The starting design is a 112-residue nanobody, modelled against the colanic acid biosynthesis acetyltransferase WcaF. All the structures and binding effects described here are predicted by computer, and none has been measured.

The target sequence, which may cover only part of the protein: MLRLFGAKMGPNCHFYPRSKVWAPWNLICADQVTAGDGVEIYNPAPVTLGSHAILSQEAYLCGATHNYDDPAFPLIAYAMNIGAYAWVCARASVAPGANMAEGSVLGLGSVATRSLEAWTVYAGVPAVKVKERRQFPVSSSNPA

The starting nanobody: EVQLVESGGGLVQAGGSLRLSCVASGIGANTNYMAWYRQPPGNERDWVATIVYEYTAYADSVKGRFTVSRDNAKNTLYLQMNSLEPEDTATYYCWDINKAIWGQGTLVTVSS

The predicted pose of the binder on its target:
Amino acid sequence: MLRLFGAKMGPNCHFYPRSKVWAPWNLICADQVTAGDGVEIYNPAPVTLGSHAILSQEAYLCGATHNYDDPAFPLIAYAMNIGAYAWVCARASVAPGANMAEGSVLGLGSVATRSLEAWTVYAGVPAVKVKERRQFPVSSSNPA
Amino acid sequence: EVQLVESGGGLVQAGGSLRLSCVASGIGANTNYMAWYRQPPGNERDWVATIVYEYTAYADSVKGRFTVSRDNAKNTLYLQMNSLEPEDTATYYCWDINKAIWGQGTLVTVSS
């Protein structure tokens, strides 16, 4: 379904039925991406999900805001990049302008307002670094 | 450990073309998950283009004018910029999505 509406998706991606992608033509998924039930991707600008990235249930990727310092309240869209092996835990949110590097983790119910470093676990509202994640060898295999 | 070095910027007249390069070096360097951003004078960095494996995406302001590509043998990312406009004036950065690493930037100035 998402590919029919212009999403660029590699093999073995699993988007659960209640997940929502606002603009499928702005979605790039490498391979083996999972988006759990109730995930919402608000992507007026492109969203990229790296290989083995996981968006757990009800996670929210927010790709735009408005400039509330301008009386016209114009939309400001930000591209968002979720790196390989990154994990947005259940009910966590990524704010406009934030990116997640390879292997980063945003903990349950947390809100990332700034970009997350590779192989690092963040939690809270706003999310702050809580510990390093064990970096495991990443595959260099091509998508099939 | 991984370093990104951009090059190819310069002064060009409106309507002209430039090709930017970004060389990735160091242990573990690759160009599989890359993006170009630009920072106009006095403004925040804006996304320009993304390349993930063979998939590409472009900002609306550059679609049809800019093309991102790479040469895996050289660990080099390219941005071909055609039909340049004064609004394209910015420092251009390559960015490794997975490593969260920026290059130092290369300045592009488009004169009218």

Residues are numbered sequentially along each chain, so the nanobody's positions do not follow a standard antibody scheme.

The nanobody sits across a patch of strands and loops. In CDR1, Y33 lies against the target's A30 and G50 and hydrogen bonds to the backbone of S51. CDR2, from V52 to A57, spreads over the target's K8, I28, A30, P46 and T48, while framework residue W47 rests on the target's P46 and A79. In CDR3, I97 meets the target's N81, and N98 and K99 both engage the target's E102. This design is the current lead to begin with, and each variant is built on, and compared with, the lead of the moment.

What does Y55F do in CDR2, where the tyrosine lies against the target's K8 and I28? The mutation is predicted to boost binding, and the variant becomes the current lead. The phenylalanine keeps those contacts and also reaches the target's M9 and G10. The tyrosine's hydroxyl had no evident hydrogen bond partner, so removing it probably lets the ring settle against this loop without the cost of burying a polar group.

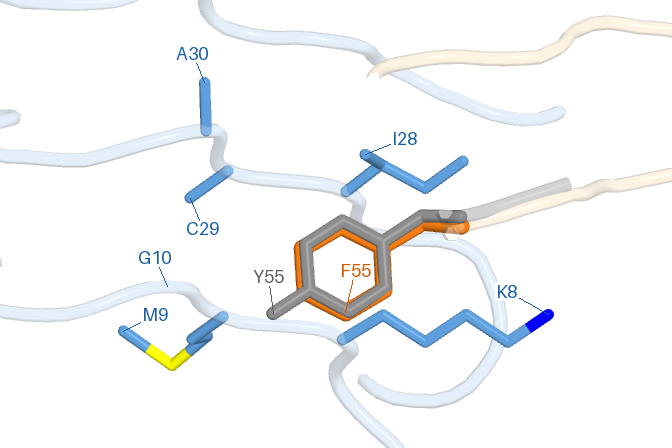
Y55F beside target residues K8, M9, G10 and I28, with the old side chain in gray, the new one in orange and the target in blue. Throughout, dashed lines are the polar contacts of just the one model drawn; a bond that most other predictions lack is treated as absent in the text.

How do I27Y, A57P and N98Q fare together? I27 in CDR1 has no steady contact with the target, A57 in CDR2 touches the target's P46, and N98 in CDR3 hydrogen bonds to the backbone of the target's A84 and E102. The predicted effect is strongly negative, and all three are dropped. The variant cannot be placed on the target with confidence. Proline may distort CDR2, or the longer glutamine may overshoot the asparagine's partner, but no single mutation can be blamed.

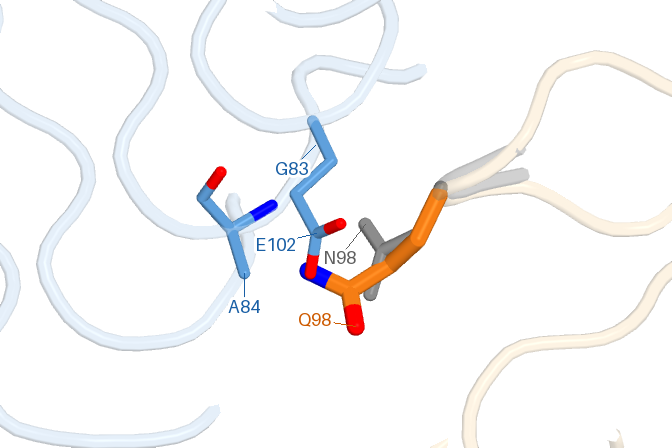
N98Q, laid onto the lead's pose, near target residues G83, A84 and E102.

What happens with I97A, which shortens the CDR3 side chain resting on the target's N81? It is predicted to be highly advantageous, and this variant takes over as the current lead. The alanine only grazes the target, and the notable changes are elsewhere. The binder's Y33 leaves the target's A30 and S51, settles against T48, and hydrogen bonds to N81 and the backbone of T48. The isoleucine may have been propping the surfaces apart, so that trimming it lets the nanobody seat differently.

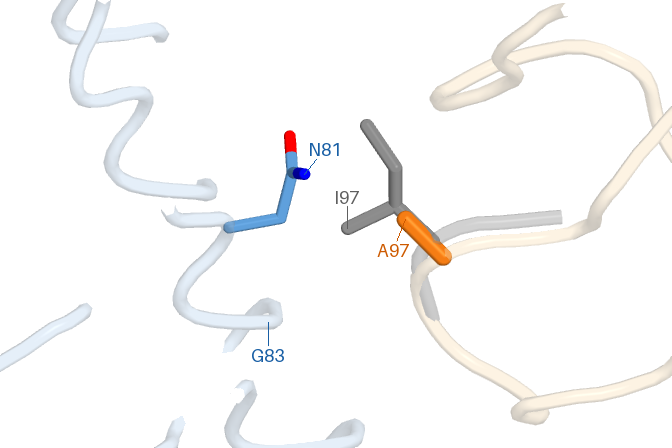
I97A with target residues N81 and G83.

Can V52H go into CDR2, where the valine contacts T48 on a target strand? The mutation is predicted to diminish binding sharply, leaving no reliable model of the complex, and valine stays. Histidine is both larger and more polar, and the likely problem is that its ring does not fit a space suited to a small hydrophobic side chain.

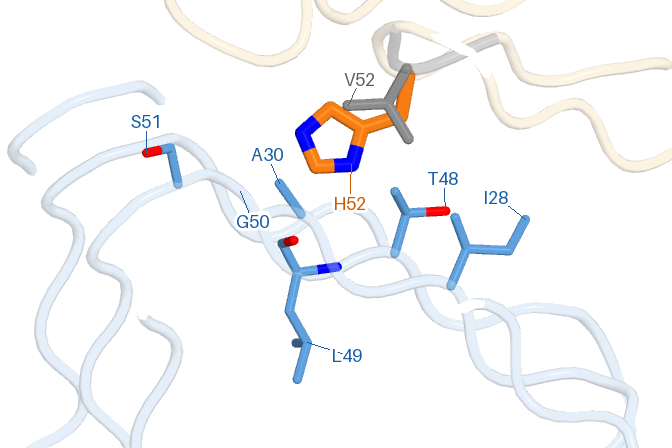
V52H among target residues I28, A30, T48 and G50.

What about A57M, lengthening the CDR2 residue that touches the target's P46? It is predicted to be tolerated, with no clear gain, so the lead keeps its alanine. The methionine extends to the target's N26 and I28 while still touching P46, and a salt bridge from the binder's K99 to the target's E102 appears that is not steady in the lead. There seems to be room for a longer side chain, though filling it brings no evident benefit here.

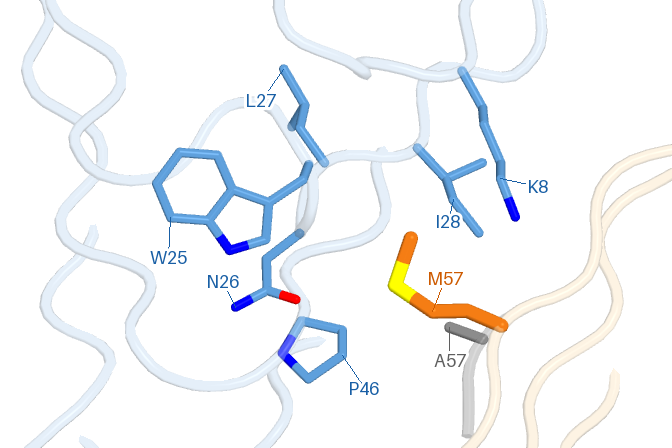
A57M near target residues N26, I28 and P46.

What if A57M comes together with Y33M in CDR1 and W95Y in CDR3? In the lead, A57 touches the target's P46, and W95 lies against the target's N81 and N99. Y33 covers the target's T48 and G50 and hydrogen bonds to N81 and to the backbone of T48 and I82. The combination is predicted to be advantageous, and all three mutations enter the current lead.

M33 gives up the hydrogen bonds and lies along the target's T48, G50 and G83. M57 again spans N26, I28 and P46, while Y95 makes only glancing contact. Around the target's N81, the binder's framework Y37 gains a hydrogen bond and A97 moves into contact. Smaller side chains at 33 and 95 may allow a closer approach, but this variant cannot apportion the credit.

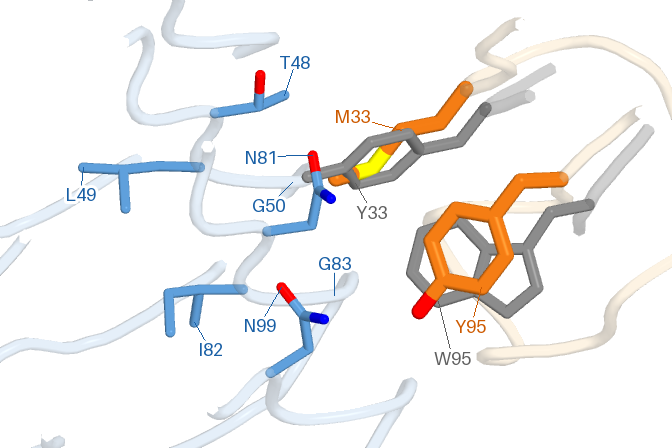
Y33M and W95Y with target residues T48, G50, N81, G83 and N99.

Does reversing one of those, with M33Y, matter at the target's T48, G50 and G83? The predicted effect is neutral, and methionine is retained. The tyrosine restores its hydrogen bonds to the target backbone, while the binder's V52 loses the target's A30 and its N98 loses a hydrogen bond to the target's E102. Either residue seems to serve at 33. With A57M also neutral alone, the previous gain may stem from W95Y or from a joint effect, though W95Y has not been tested by itself.

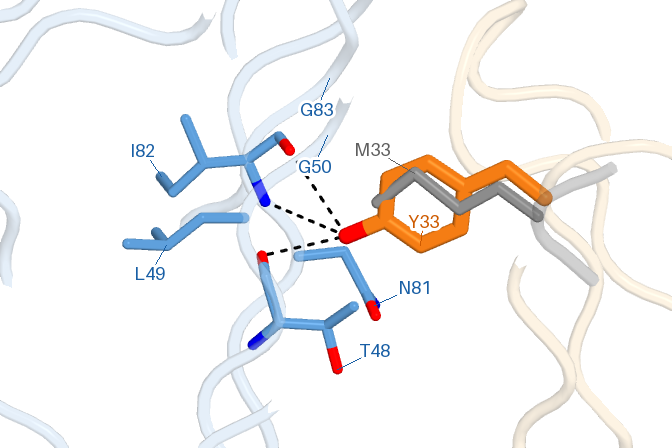
M33Y beside target residues T48, G50, N81, I82 and G83.

What does N98Y do on its own, at the CDR3 residue that hydrogen bonds to the target's E102 and to the backbone of A84? It is predicted to be severely damaging and is rejected. No dependable binding arrangement emerges. Asparagine's short amide is well suited to pairing with a nearby backbone, and a bulky ring probably can neither make that bond nor fit the space. Both variants that replace N98 have lost their placement, although only this one isolates the position.

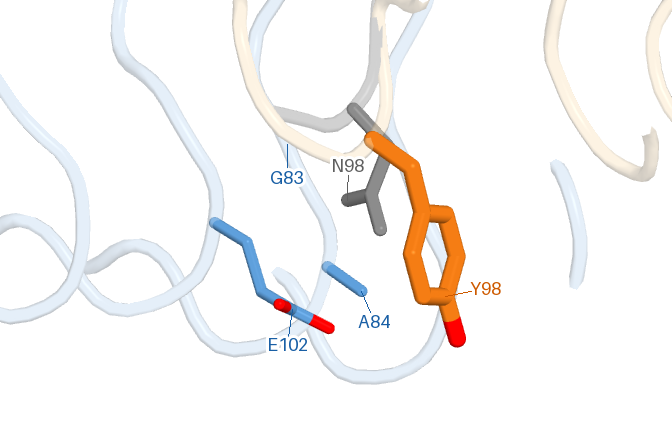
N98Y, superimposed on the lead's pose, with target residues G83, A84 and E102.

How does T56R affect a CDR2 position whose backbone hydrogen bonds to the target's K8? Predicted binding is essentially unchanged, and the lead keeps threonine. The arginine hardly meets K8, the backbone bond is no longer seen, and the binder's M33 loses the target's G83. The side chain probably points toward solvent, and the backbone bond appears dispensable.

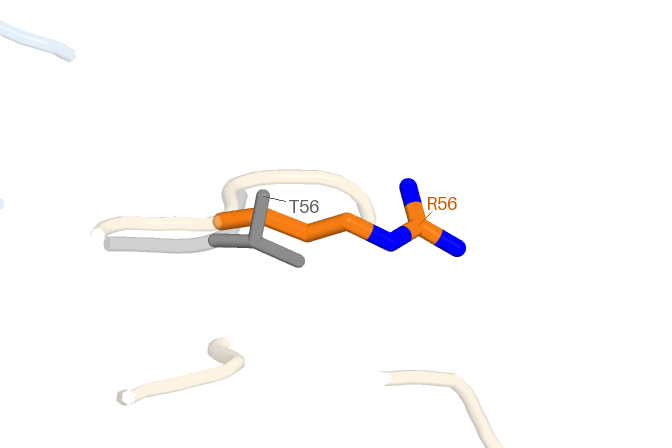
Close-up of T56R, with no target residue near enough to be drawn.

What about A97V, adding two methyl groups where the binder's alanine meets the target's N81? The predicted effect is strongly negative, so alanine remains. Valine still touches N81, but the binder's M33 loses the target's T48 and G83, and its V52 loses the target's A30. As with the original isoleucine, a branched side chain here seems to push other parts of the interface out of place.

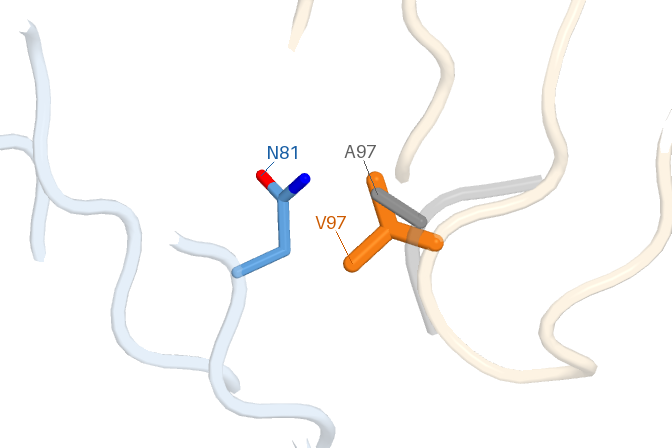
A97V next to target residue N81.

What follows from K99N, at the CDR3 lysine that forms a salt bridge with the target's E102? The mutation is predicted to diminish binding and is not kept. The asparagine only brushes the target's A101 and E102. Being shorter and uncharged, it presumably cannot replace the lysine's attraction to the glutamate.

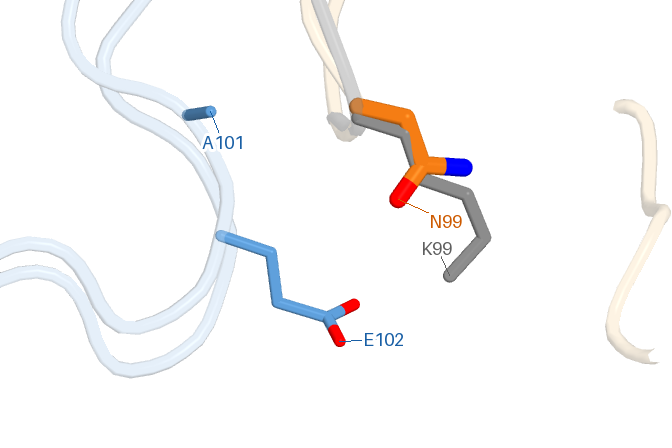
K99N with target residues A101 and E102.

And K99H, which puts a ring in place of that same partner for the target's E102? This is predicted to be very damaging, more so than asparagine, and lysine stays. The salt bridge again disappears, as does the hydrogen bond from the binder's Y37 to the target's N81. Histidine is mostly uncharged at neutral pH, so both replacements suggest a need for a positive charge on a long side chain.

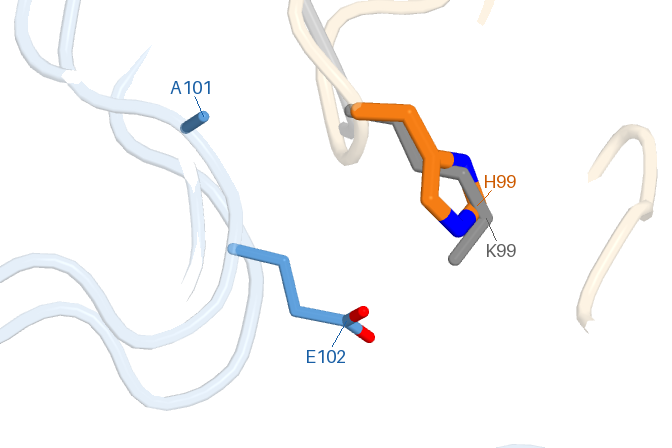
K99H with target residues A101 and E102.

How does the trio of F55I, M57A and A97L perform? F55 covers the target's K8, M9, G10 and I28, M57 spans its N26, I28 and P46, and A97 touches its N81. Together the mutations are predicted to diminish binding greatly, and none is carried forward. I55 loses M9 and G10, and A57 retains only I28. L97 still meets N81, but the binder's M33 comes away from the target's T48 and G83, just as it did with valine at 97. That makes leucine a suspect, though the thinner CDR2 contact could also contribute.

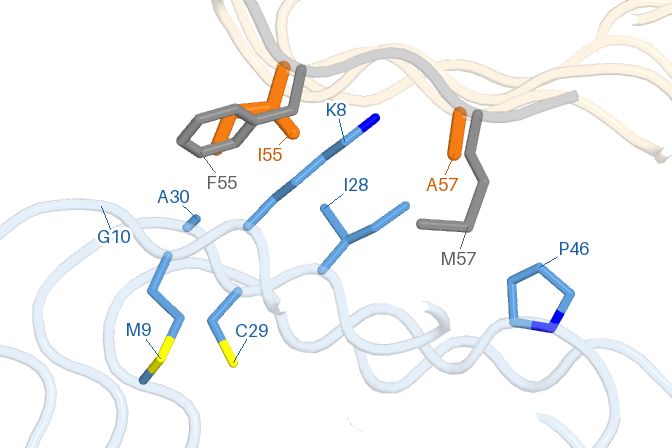
F55I and M57A near target residues K8, M9, G10, I28 and P46.

What does V52F bring to CDR2, where the valine now lies against the target's I28 and A30? The predicted effect is heavily negative, and the lead is unchanged. The ring adds contacts with the target's C29, T48 and L49, but the binder's M33, Y37 and F55 each lose some of their hold. Histidine also fared badly here, so size looks like the shared problem: even a hydrophobic ring seems to displace its neighbours.

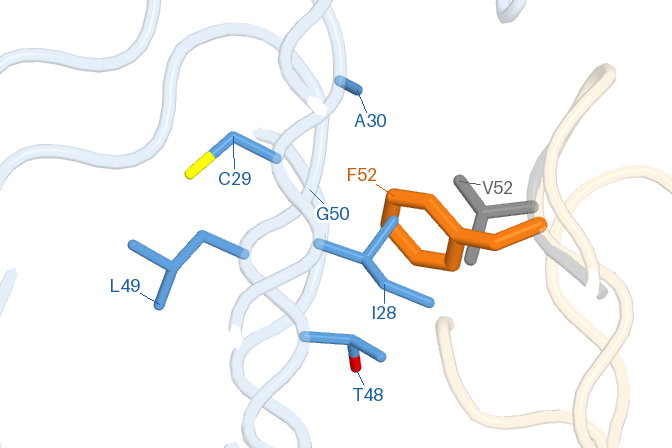
V52F among target residues I28, C29, A30, T48 and L49.

What happens when A97P puts proline against the target's N81 in place of alanine? It is predicted to be tolerated, without improving on the lead, which keeps A97. Proline maintains the contact. The binder's Y53 gains a hydrogen bond to the target's D31, while its N98 loses one to the target's E102. Proline's ring folds back onto the backbone, which may spare it the crowding inferred for branched residues.

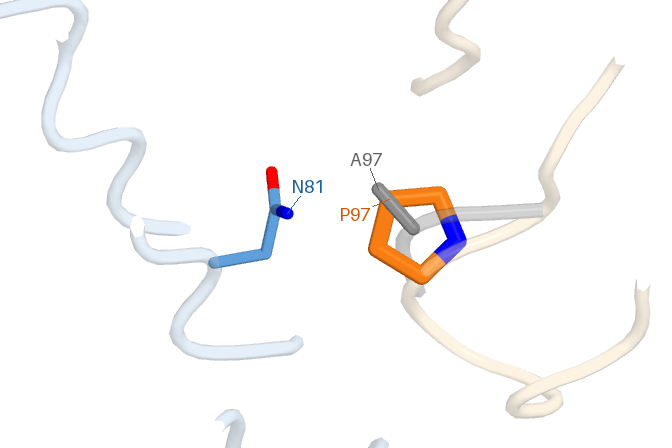
A97P next to target residue N81.

Does M57I change anything where the binder's methionine spans the target's N26, I28 and P46? The predicted effect is negligible, and methionine is kept. Isoleucine reaches the same residues, although the backbone bond from the binder's T56 to the target's K8 is lost. This spot appears to accept nonpolar side chains of several shapes.

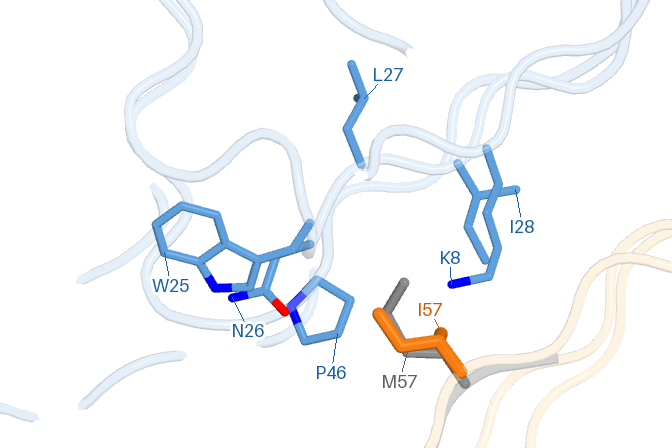
M57I near target residues N26, I28 and P46.

What of T50M, at a CDR2 threonine that only skims the target's I28 and T48? Predicted binding stays about level, so the mutation is not adopted. The methionine reaches the target's P46, while the binder's V52 loses the target's A30. The gain and the loss may simply offset each other.

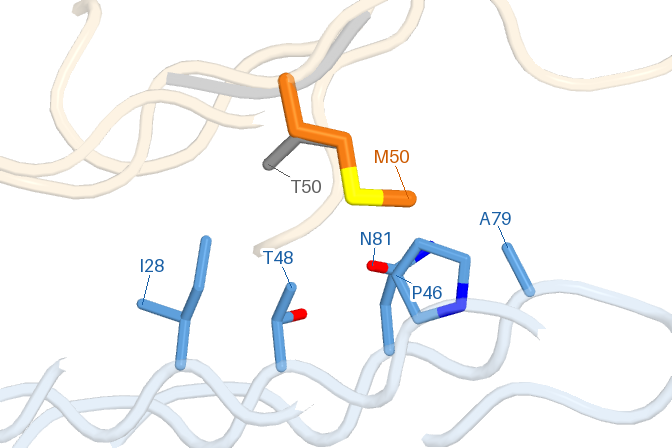
T50M among target residues I28, P46 and T48.

The best design overall carries Y33M, Y55F, A57M, W95Y and I97A. It is predicted to bind far better than the starting nanobody, and its interface is modelled with confidence.

Its sequence: EVQLVESGGGLVQAGGSLRLSCVASGIGANTNMMAWYRQPPGNERDWVATIVYEFTMYADSVKGRFTVSRDNAKNTLYLQMNSLEPEDTATYYCYDANKAIWGQGTLVTVSS

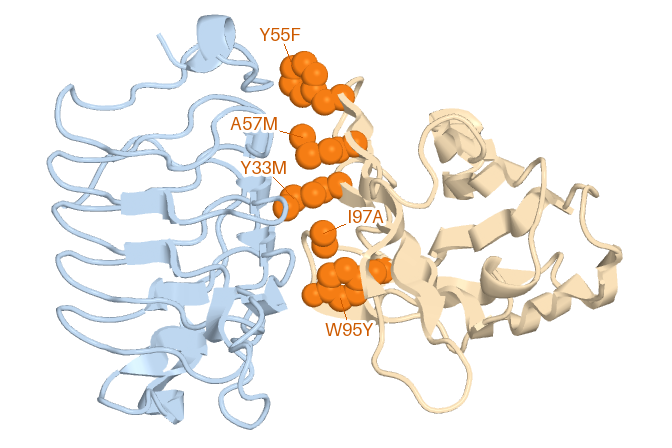
The final complex, with the target in pale blue, the nanobody in pale orange and the side chains that differ from the start as orange spheres.

The predictions favor a binder that lies close to WcaF, with compact side chains at the tight spots. Position 97, facing the target's N81, does best with alanine or proline, and position 52 suits a small valine against the target's I28 and A30. At 55, phenylalanine is preferred to tyrosine over the target's K8 to G10 loop. The polar anchors are the binder's N98, bonded to the target's A84 and E102, and its K99, whose charge pairs with E102.

The framework's W47 and Y37 also contribute contacts, though neither was varied, and tyrosine at 95 is favored only as part of a combination. There is more freedom elsewhere, with methionine or tyrosine at 33, alanine, methionine or isoleucine at 57, and room for change at 50 and 56. The predictions argue against branched side chains at 97, rings at 52, replacing N98 with something larger and removing the charge at 99. Extra contacts from a bigger side chain are not enough to make a better design, especially when they cost its neighbours theirs.